Tuning a nanobody against 8-oxo-dGTP diphosphatase

The target is an 8-oxo-dGTP diphosphatase from Cytophagales, a type of enzyme that breaks down oxidized nucleotides before they enter DNA.

Target sequence, possibly one domain of the protein: MLEVTCAVIIQNGQLLAAQRKENDRHPLKWELPGGKVEAGESYAECVQRELKEELDIQVVVVSQLNHSIHSYPDLTLKLIPLQCEIVGGTPKALIHKTICWIKMKEIWSLDWAEADIPILKSYVELQA

The site is rich in charge. It includes the acids Glu31, Glu38, Glu50, Glu53, Glu54 and Asp116, the bases Arg20 and Lys36, a polar loop from Lys21 to His26, and a hydrophobic patch of Leu2, Val4, Leu75 and Leu77.

The starting binder is a 116-residue nanobody: QVQLQESGGGLVQPGGSLRLSCAASGDISSFGRTGWYRQSPGKQRELVATISRNGGTRHVYSVKGRFTISRENAKNAWYLQMNSLKPEDTGVYYCHAKIGRYDDSWGQGTQVTVSS

The predicted pose of the binder on its target:
């Protein structure tokens, strides 16, 4: 089972979302940015490293949210969401097709990767 | 899917040099970290060096100062210049690319043998 962190970042009521490129697995789907946990790395260290590499931002982790487990035909994914705050830089789409800030009430207009959907549903429920 | 092919391996004497190349079948400008790993006989595959999309490099301590990773997005390739080779550098060298959040691509490997 593959452990992957992802980041929930809210600014001015808007969620940071990133769109996969055409040559990625599940092309053009939207995702919460993040990446695979490396050996010896905490979840916080992983998400901080991945966001610097992918978006050129520095973040702090505020809390860990409930993970999801999603089975694709060729792998099983444990997606671990971390609520983060940007403390340096402005996000840039370094590996994604595009990124956007989207209002929380409009997030379902995006075509999310299947693994991310339960994370987003749980997050919306927590904000009730 | 993206295919990666290594070249430049071979037999070399201690103190010698080799340059490994990794050629990708597609545009690499949007790849995340790209890099080189190696596997010595009887050991686990280990990181050798990485280069981020924005040019930041990381080399493991055992090769720092001797190996240099570089990346040419326009040629869809990255390289490992290996100088001052030692017998302990012997192994199969694999190129690697981070494609997405959990997607990786690997080459088939090229043998490097450092022997007198």
């Amino acid at each position: 089972m593959l452990e992957v962190t992802c980041a929930v970042i809210i600014q001015n009521g808007q969620l940071l979302a990133a769109q996969r490129k055409e040559n990625d697995r599940h092309p053009l789907k939207w995702e919460l940015p993040g990446g695979k946990v490396e050996a010896g790395e905490s979840y916080a260290e992983c998400v901080q490293r991945e966001l610097k590499e992918e978006l050129d931002i520095q973040v702090v982790v505020v809390s860990q949210l409930n993970h999801s487990i999603h089975s694709y035909p060729d792998l099983t994914l444990k997606l671990i969401p971390l609520q983060c705050e940007i403390v340096g830089g402005t996000p840039k789409a370094l590996i994604h097709k595009t990124i956007c800030w989207i209002k929380m009430k409009e997030i379902w207009s995006l075509d999310w990767a299947e693994a991310d959907i339960p994370i987003l549903k749980s997050y919306v429920e927590l904000q009730a | 899917q993206v295919q990666l092919q290594e070249s430049g391996g071979g037999l070399v004497q201690p103190g010698g040099s080799l340059r490994l190349s990794c050629a990708a079948s597609g545009d690499i400008s949007s790849f995340g970290r790209t890099g080189w790993y190696r596997q010595s006989p009887g050991k686990q595959r280990e990181l050798v060096a990485t280069i981020s999309r924005n040019g930041g490099t990381r080399h493991v301590y055992s090769v720092k100062g001797r190996f240099t990773i570089s990346r040419e997005n326009a040629k869809n390739a990255w390289y490992l210049q290996m100088n001052s080779l030692k017998p302990e550098d012997t192994g199969v060298y694999y190129c690697h690319a981070k494609i997405g959040r959990y997607d990786d691509s690997w080459g088939q490997g090229t043998q490097v043998t450092v022997s007198s």

Both chains are numbered sequentially, without an antibody numbering scheme, and every replacement is in the nanobody. All structures and changes in binding here are computed, not measured.

The first mutant is G32K/K98R. In CDR1, Gly32 only grazes the target's Ile95, while Lys98 in CDR3 forms salt bridges with the target's Glu50 and Glu54. The pair is predicted to boost binding and becomes the running best. Lys32 takes over both glutamates and lies against Ile95, and Arg98 pairs with the target's Glu38, despite the like charge of its Lys36 nearby. Engaging more of the acidic surface probably helps, though neither replacement can be credited alone.

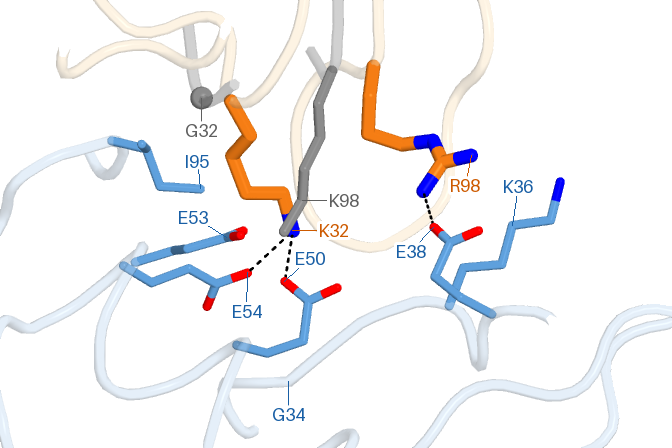
G32K and K98R near the target's Glu38, Glu50 and Glu54, with old side chains gray, new ones orange and target residues blue. Only one of the repeated predictions is pictured each time, with dashes for its possible hydrogen bonds; the description keeps to bonds found in a majority of the models.

S30D/R98Y changes Ser30, which rests against the target's Lys21 and Ile95, and Arg98, the partner of its Glu38. Predicted affinity falls sharply, and the mutant is dropped. The complex cannot be modelled reliably, but tyrosine cannot make the salt bridge, and aspartate may fit poorly at position 30.

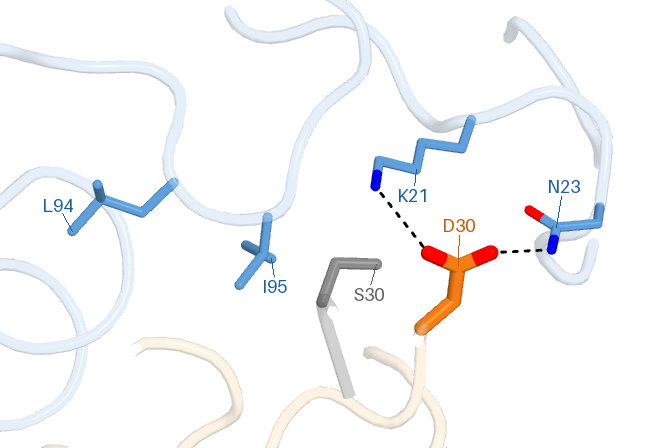
S30D beside the target's Lys21 and Ile95.

Next comes R33N/Y102L. Arg33 bridges the target's Glu38 and Glu53, and Tyr102 lies across its Leu2, Val4, Arg25 and Leu77. This mutant scores below the running best. Asn33 finds no lasting partner, and Leu102 keeps only Arg25. Losing the salt bridges, the hydrophobic cover or both could explain the decline.

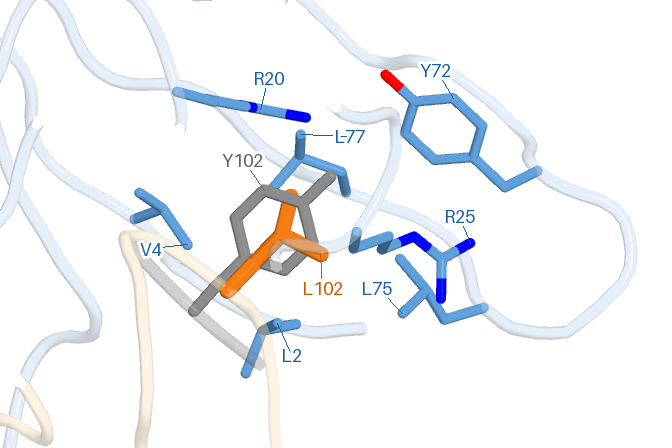
Y102L with the target's Leu2, Val4, Arg25 and Leu77.

S30G/D103R removes the serine side chain beside the target's Lys21 and Ile95 and reverses the charge of Asp103, which leans on the target's Arg25 and hydrogen-bonds to its backbone. Computed binding is about unchanged, so the running best stays. Gly30 makes only faint contact, while Arg103 still leans on Arg25 and bonds to the target's Asn23 backbone. An acid seems dispensable at 103, at least in this pairing.

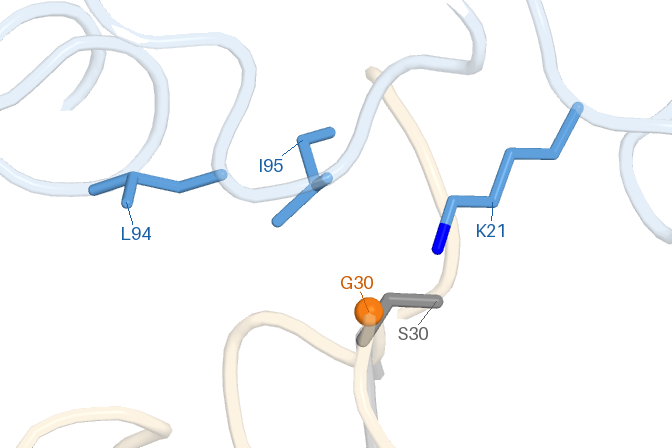
S30G near the target's Lys21, Leu94 and Ile95.

R98Q/R101S replaces the partner of the target's Glu38 along with Arg101, which forms salt bridges with the target's Glu31 and Asp116 and hydrogen-bonds to its Leu32 backbone. Predicted affinity is far lower, and no trustworthy arrangement emerges. Neutral side chains presumably leave those acids unpaired, though each arginine's share is unknown.

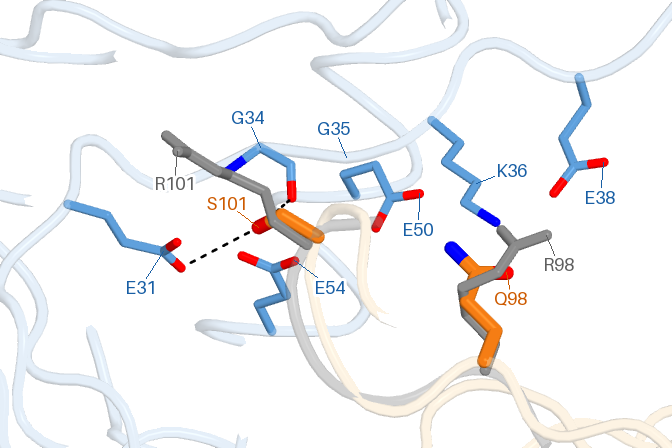
R98Q and R101S with the target's Glu31, Lys36 and Glu38.

In D103L/D104F, hydrophobic residues replace Asp103, beside the target's Arg25, and Asp104, which forms a salt bridge with its Lys36. Computed binding goes down steeply. The model cannot place the nanobody with any certainty, plausibly because greasy side chains are poor partners for this charged edge.

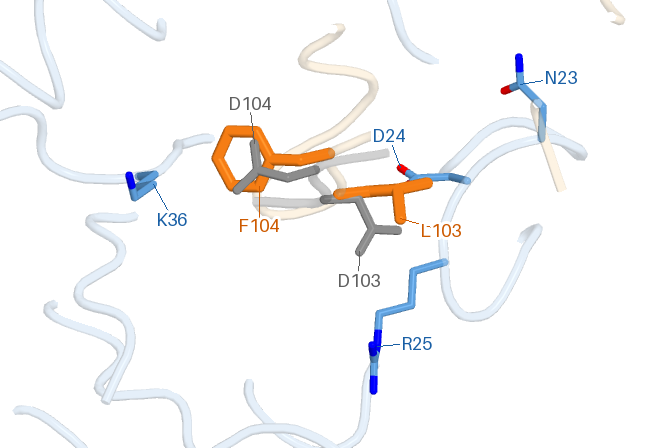
D103L and D104F near the target's Arg25 and Lys36.

S30L alone changes the serine that sits against the target's Lys21 and Ile95. It is predicted to diminish binding greatly, and leaves no dependable model of the complex. Since glycine is tolerated here alongside D103R, leucine may simply be too bulky.

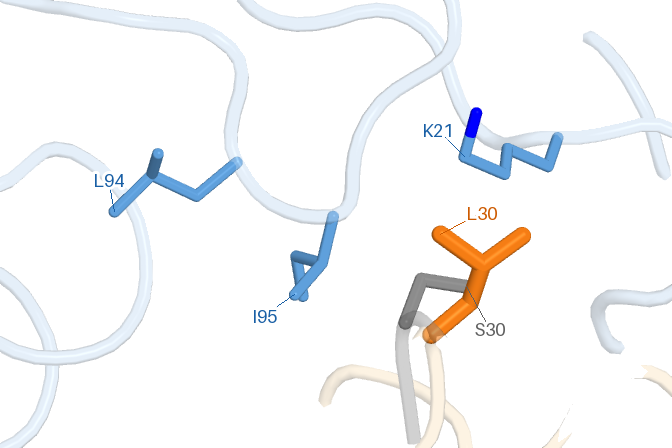
S30L next to the target's Lys21, Leu94 and Ile95.

K32R/I99K alters Lys32, paired with the target's Glu50 and Glu54, and Ile99, which just brushes its Asp24. The mutant scores far below the running best. Yet Arg32 keeps both salt bridges and adds a hydrogen bond to the target's Gly34 backbone, and Lys99 bonds to its Asn23 backbone. These contacts do not explain the loss.

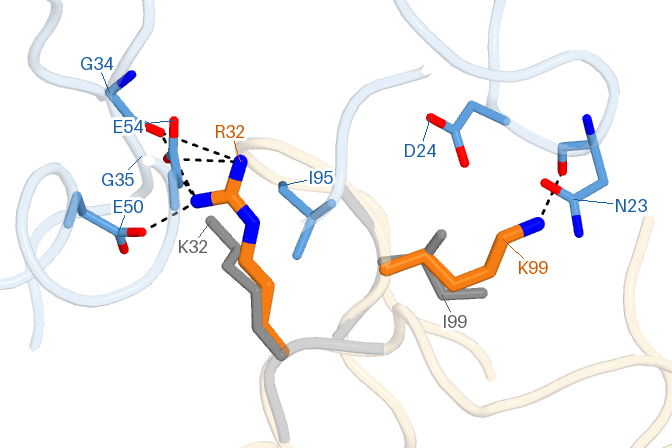
K32R and I99K with the target's Asn23, Gly34, Glu50 and Glu54.

S30V/G100H enlarges Ser30, by the target's Lys21 and Ile95, and Gly100, which skims its Asp24, Glu54 and Ile95. Predicted affinity falls a long way, and the binding geometry is uncertain. Valine could crowd position 30, or histidine could disturb a CDR3 shape that relies on glycine's small size and flexibility.

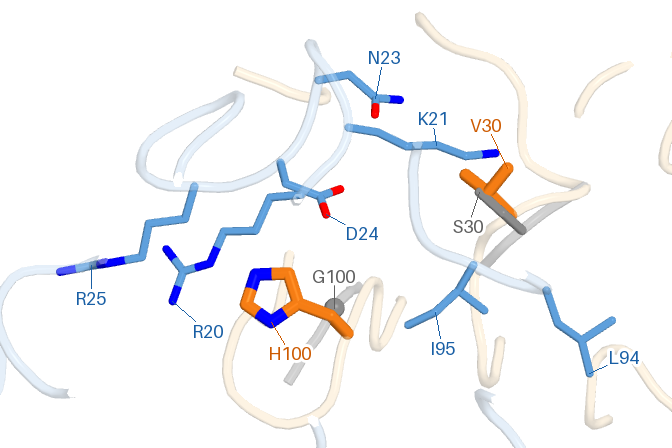
S30V and G100H, laid onto the earlier design's pose, near the target's Lys21, Asp24 and Ile95.

F31K replaces a CDR1 phenylalanine that has only glancing contact with the target's Asn23. Predicted affinity is lower, so the running best is unchanged. Lys31 does gain a salt bridge with the target's Asp24, but an exposed ion pair may not repay the cost of shedding water or unsettling the loop.

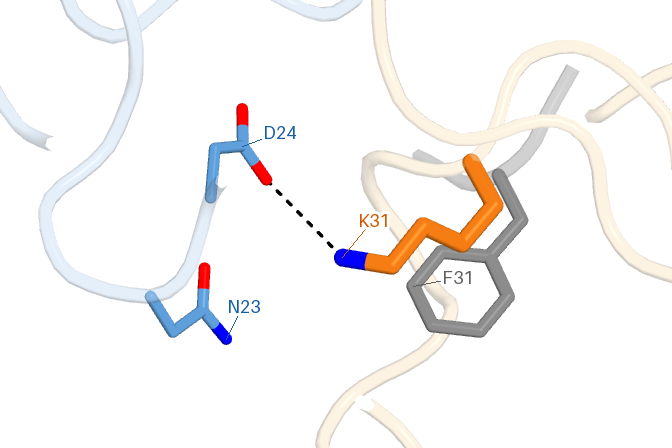
F31K beside the target's Asn23 and Asp24.

D104V changes only the aspartate paired with the target's Lys36. Computed binding goes down sharply. Val104 has no persistent partner, and new bonds from the nanobody's Tyr102 and Asp103 to the target's His26 and Arg20 do not compensate. Asp104 therefore looks important, perhaps partly because it offsets the positive charge where Lys36 meets the nanobody's Arg98.

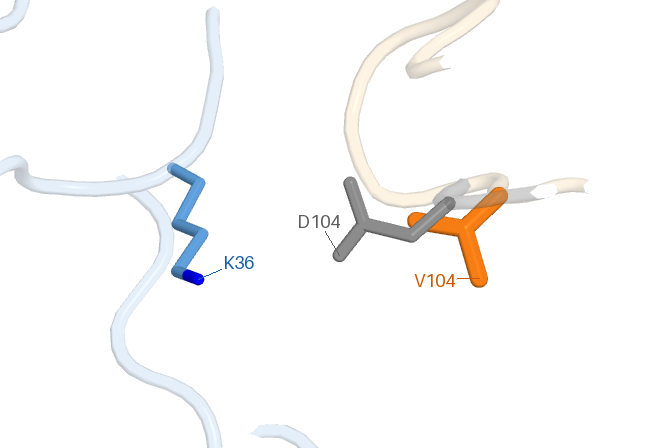
D104V beside the target's Lys36.

G100H/Y102W puts larger rings in place of Gly100, near the target's Asp24, Glu54 and Ile95, and Tyr102, on its hydrophobic patch. The pair is predicted to diminish binding severely, with no convincing docked structure. Both mutants carrying His100 behave this way, which casts suspicion on it without isolating it.

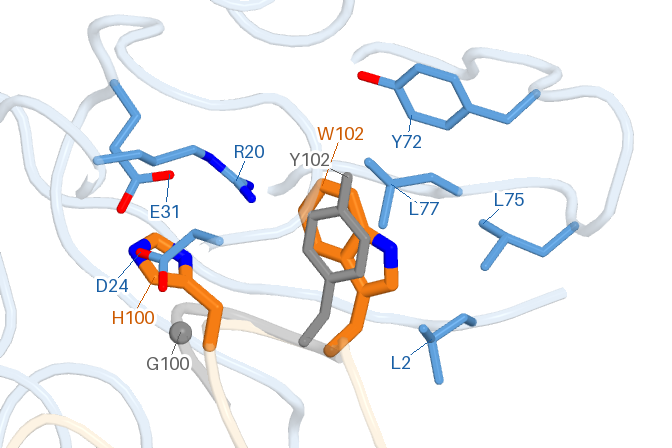
G100H and Y102W with the target's Leu2, Asp24, Leu75 and Leu77.

G100V/D103S changes the same glycine, together with the aspartate against the target's Arg25. It scores far below the running best, and its placement is again unresolved. Because position 103 has accepted arginine, a side chain at 100 is the likelier problem, although serine may contribute.

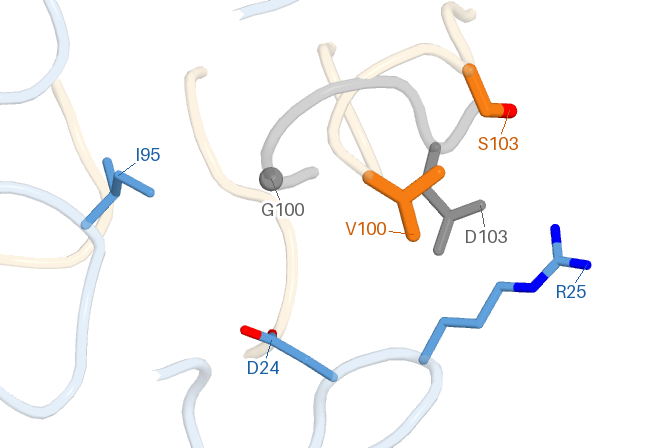
G100V and D103S near the target's Asp24, Arg25 and Ile95.

F31V/G56D replaces Phe31, at the fringe of the target's Asn23, and Gly56 in CDR2, which has no regular contact. Predicted affinity rises, and this becomes the running best. Val31 stays clear of the target, the nanobody's Asp56 forms a salt bridge with the target's Lys52, and its Tyr102 now also reaches the target's Leu75. The added ion pair may help, but so might a CDR1 reshaped by valine.

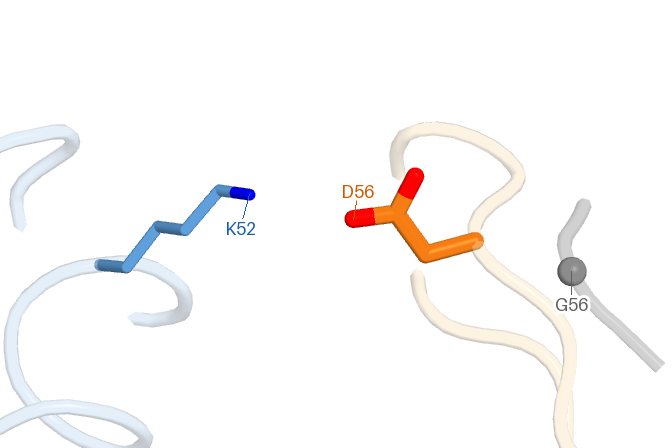
G56D beside the target's Lys52.

T34V swaps a CDR1 threonine that stays off the target for a nonpolar residue of similar shape. Computed binding goes up, and the replacement joins the running best. Val34 makes no contact either, but the nanobody's Asp27, Ser29 and Ser30 gain hydrogen bonds to the target's Asn23, Lys21 and Asp24, respectively, while its Arg53 and Arg101 lose some packing. Valine probably acts indirectly, by settling CDR1 against the polar loop.

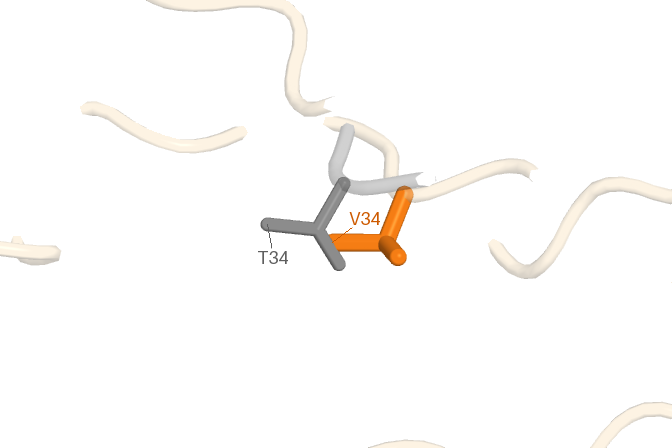
T34V, with no target residue close enough to be drawn.

S52L/R53A changes CDR2, where Ser52 lightly touches the target's Glu53 and Arg53 grazes its Leu94 and Ile95. Predicted affinity holds about level, and the mutant is not adopted. Leu52 settles against Glu53, Ala53 remains marginal, and the nanobody's Asn54 gains a hydrogen bond to the target's Asp56. These positions appear fairly permissive, unless their effects cancel.

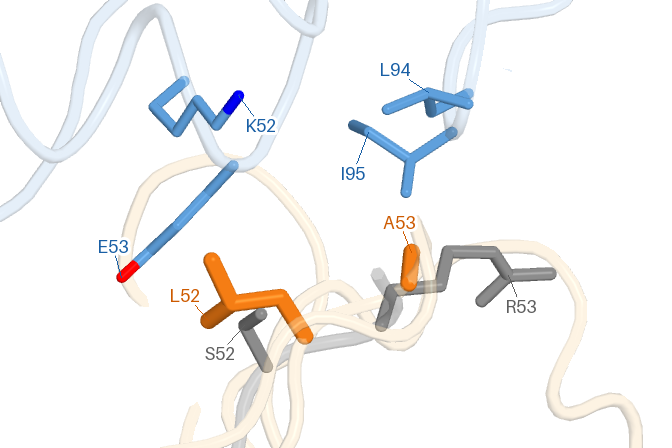
S52L and R53A near the target's Glu53, Leu94 and Ile95.

S30R/R101A replaces Ser30, now hydrogen-bonded to the target's Asp24, and Arg101, the partner of its Glu31 and Asp116. Predicted affinity is much lower. Arg30 makes a salt bridge with Asp24 and hydrogen bonds with the target's Asn23, while Ala101 keeps only a backbone bond to its Lys36. Losing Arg101's salt bridges is the likely cause, though bulk at position 30 may also cost something.

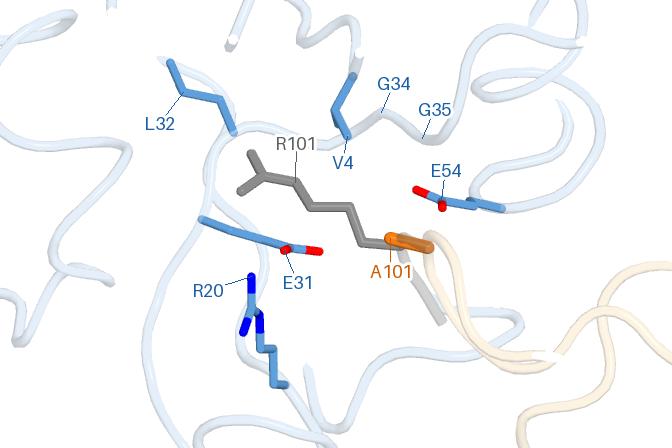
R101A with the target's Val4, Glu31 and Leu32.

N54K/Y102W changes Asn54, in slight contact with the target's Lys52, and Tyr102, which covers its hydrophobic patch and Arg25. The mutant scores below the running best. Lys54 forms a salt bridge with the target's Asp56, and Trp102 keeps the patch while trading Arg25 for the target's His26 and Tyr72. The nanobody's Ser29 loses its hydrogen bond to the target's Lys21, so a shift in seating may outweigh the additions.

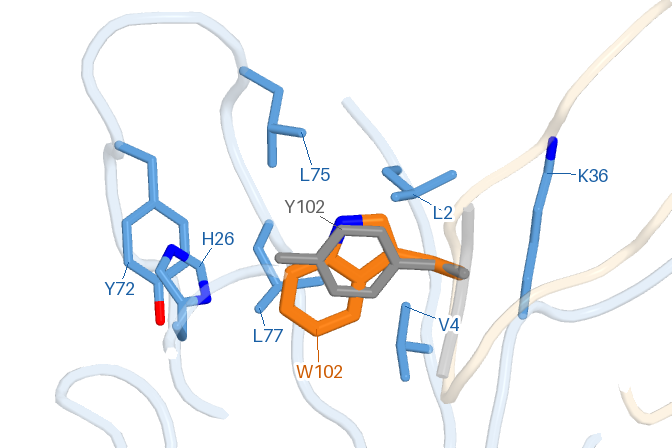
Y102W among the target's Leu2, Val4, His26, Tyr72, Leu75 and Leu77.

The best design overall carries F31V/G32K/T34V/G56D/K98R. Its predicted affinity is far higher than that of the start, and its interface is modelled with confidence.

Its sequence is: QVQLQESGGGLVQPGGSLRLSCAASGDISSVKRVGWYRQSPGKQRELVATISRNGDTRHVYSVKGRFTISRENAKNAWYLQMNSLKPEDTGVYYCHARIGRYDDSWGQGTQVTVSS

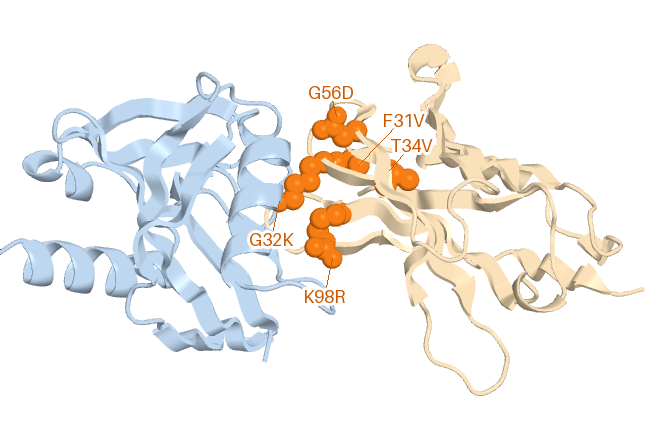
The whole final complex, with the target pale blue, the nanobody pale orange and the side chains that differ from the start as orange spheres.

For this target, the predictions favor positive side chains placed against specific acids: the nanobody's Lys32 at Glu50 and Glu54, Arg33 at Glu38 and Glu53, Arg98 at Glu38, and Arg101 at Glu31 and Asp116. They favor aspartate at 104 for the target's Lys36, and tyrosine at 102 for its hydrophobic patch, although alternatives to that tyrosine appear only in paired replacements. Small polar residues at 27, 29 and 30 suit the target's polar loop, and valine at 34 seems to support them. Val31 and Asp56 are favored as a pair, but the salt bridge to the target's Lys52 is absent from the final model. Positions 52, 53 and 103 look more forgiving.

The predictions argue against bulk at 30, lysine at 31, hydrophobic residues at 104 and, less directly, replacing Gly100 or Arg101. They also caution against judging a design by its new contacts, since several mutants gain salt bridges or hydrogen bonds and still lose predicted affinity.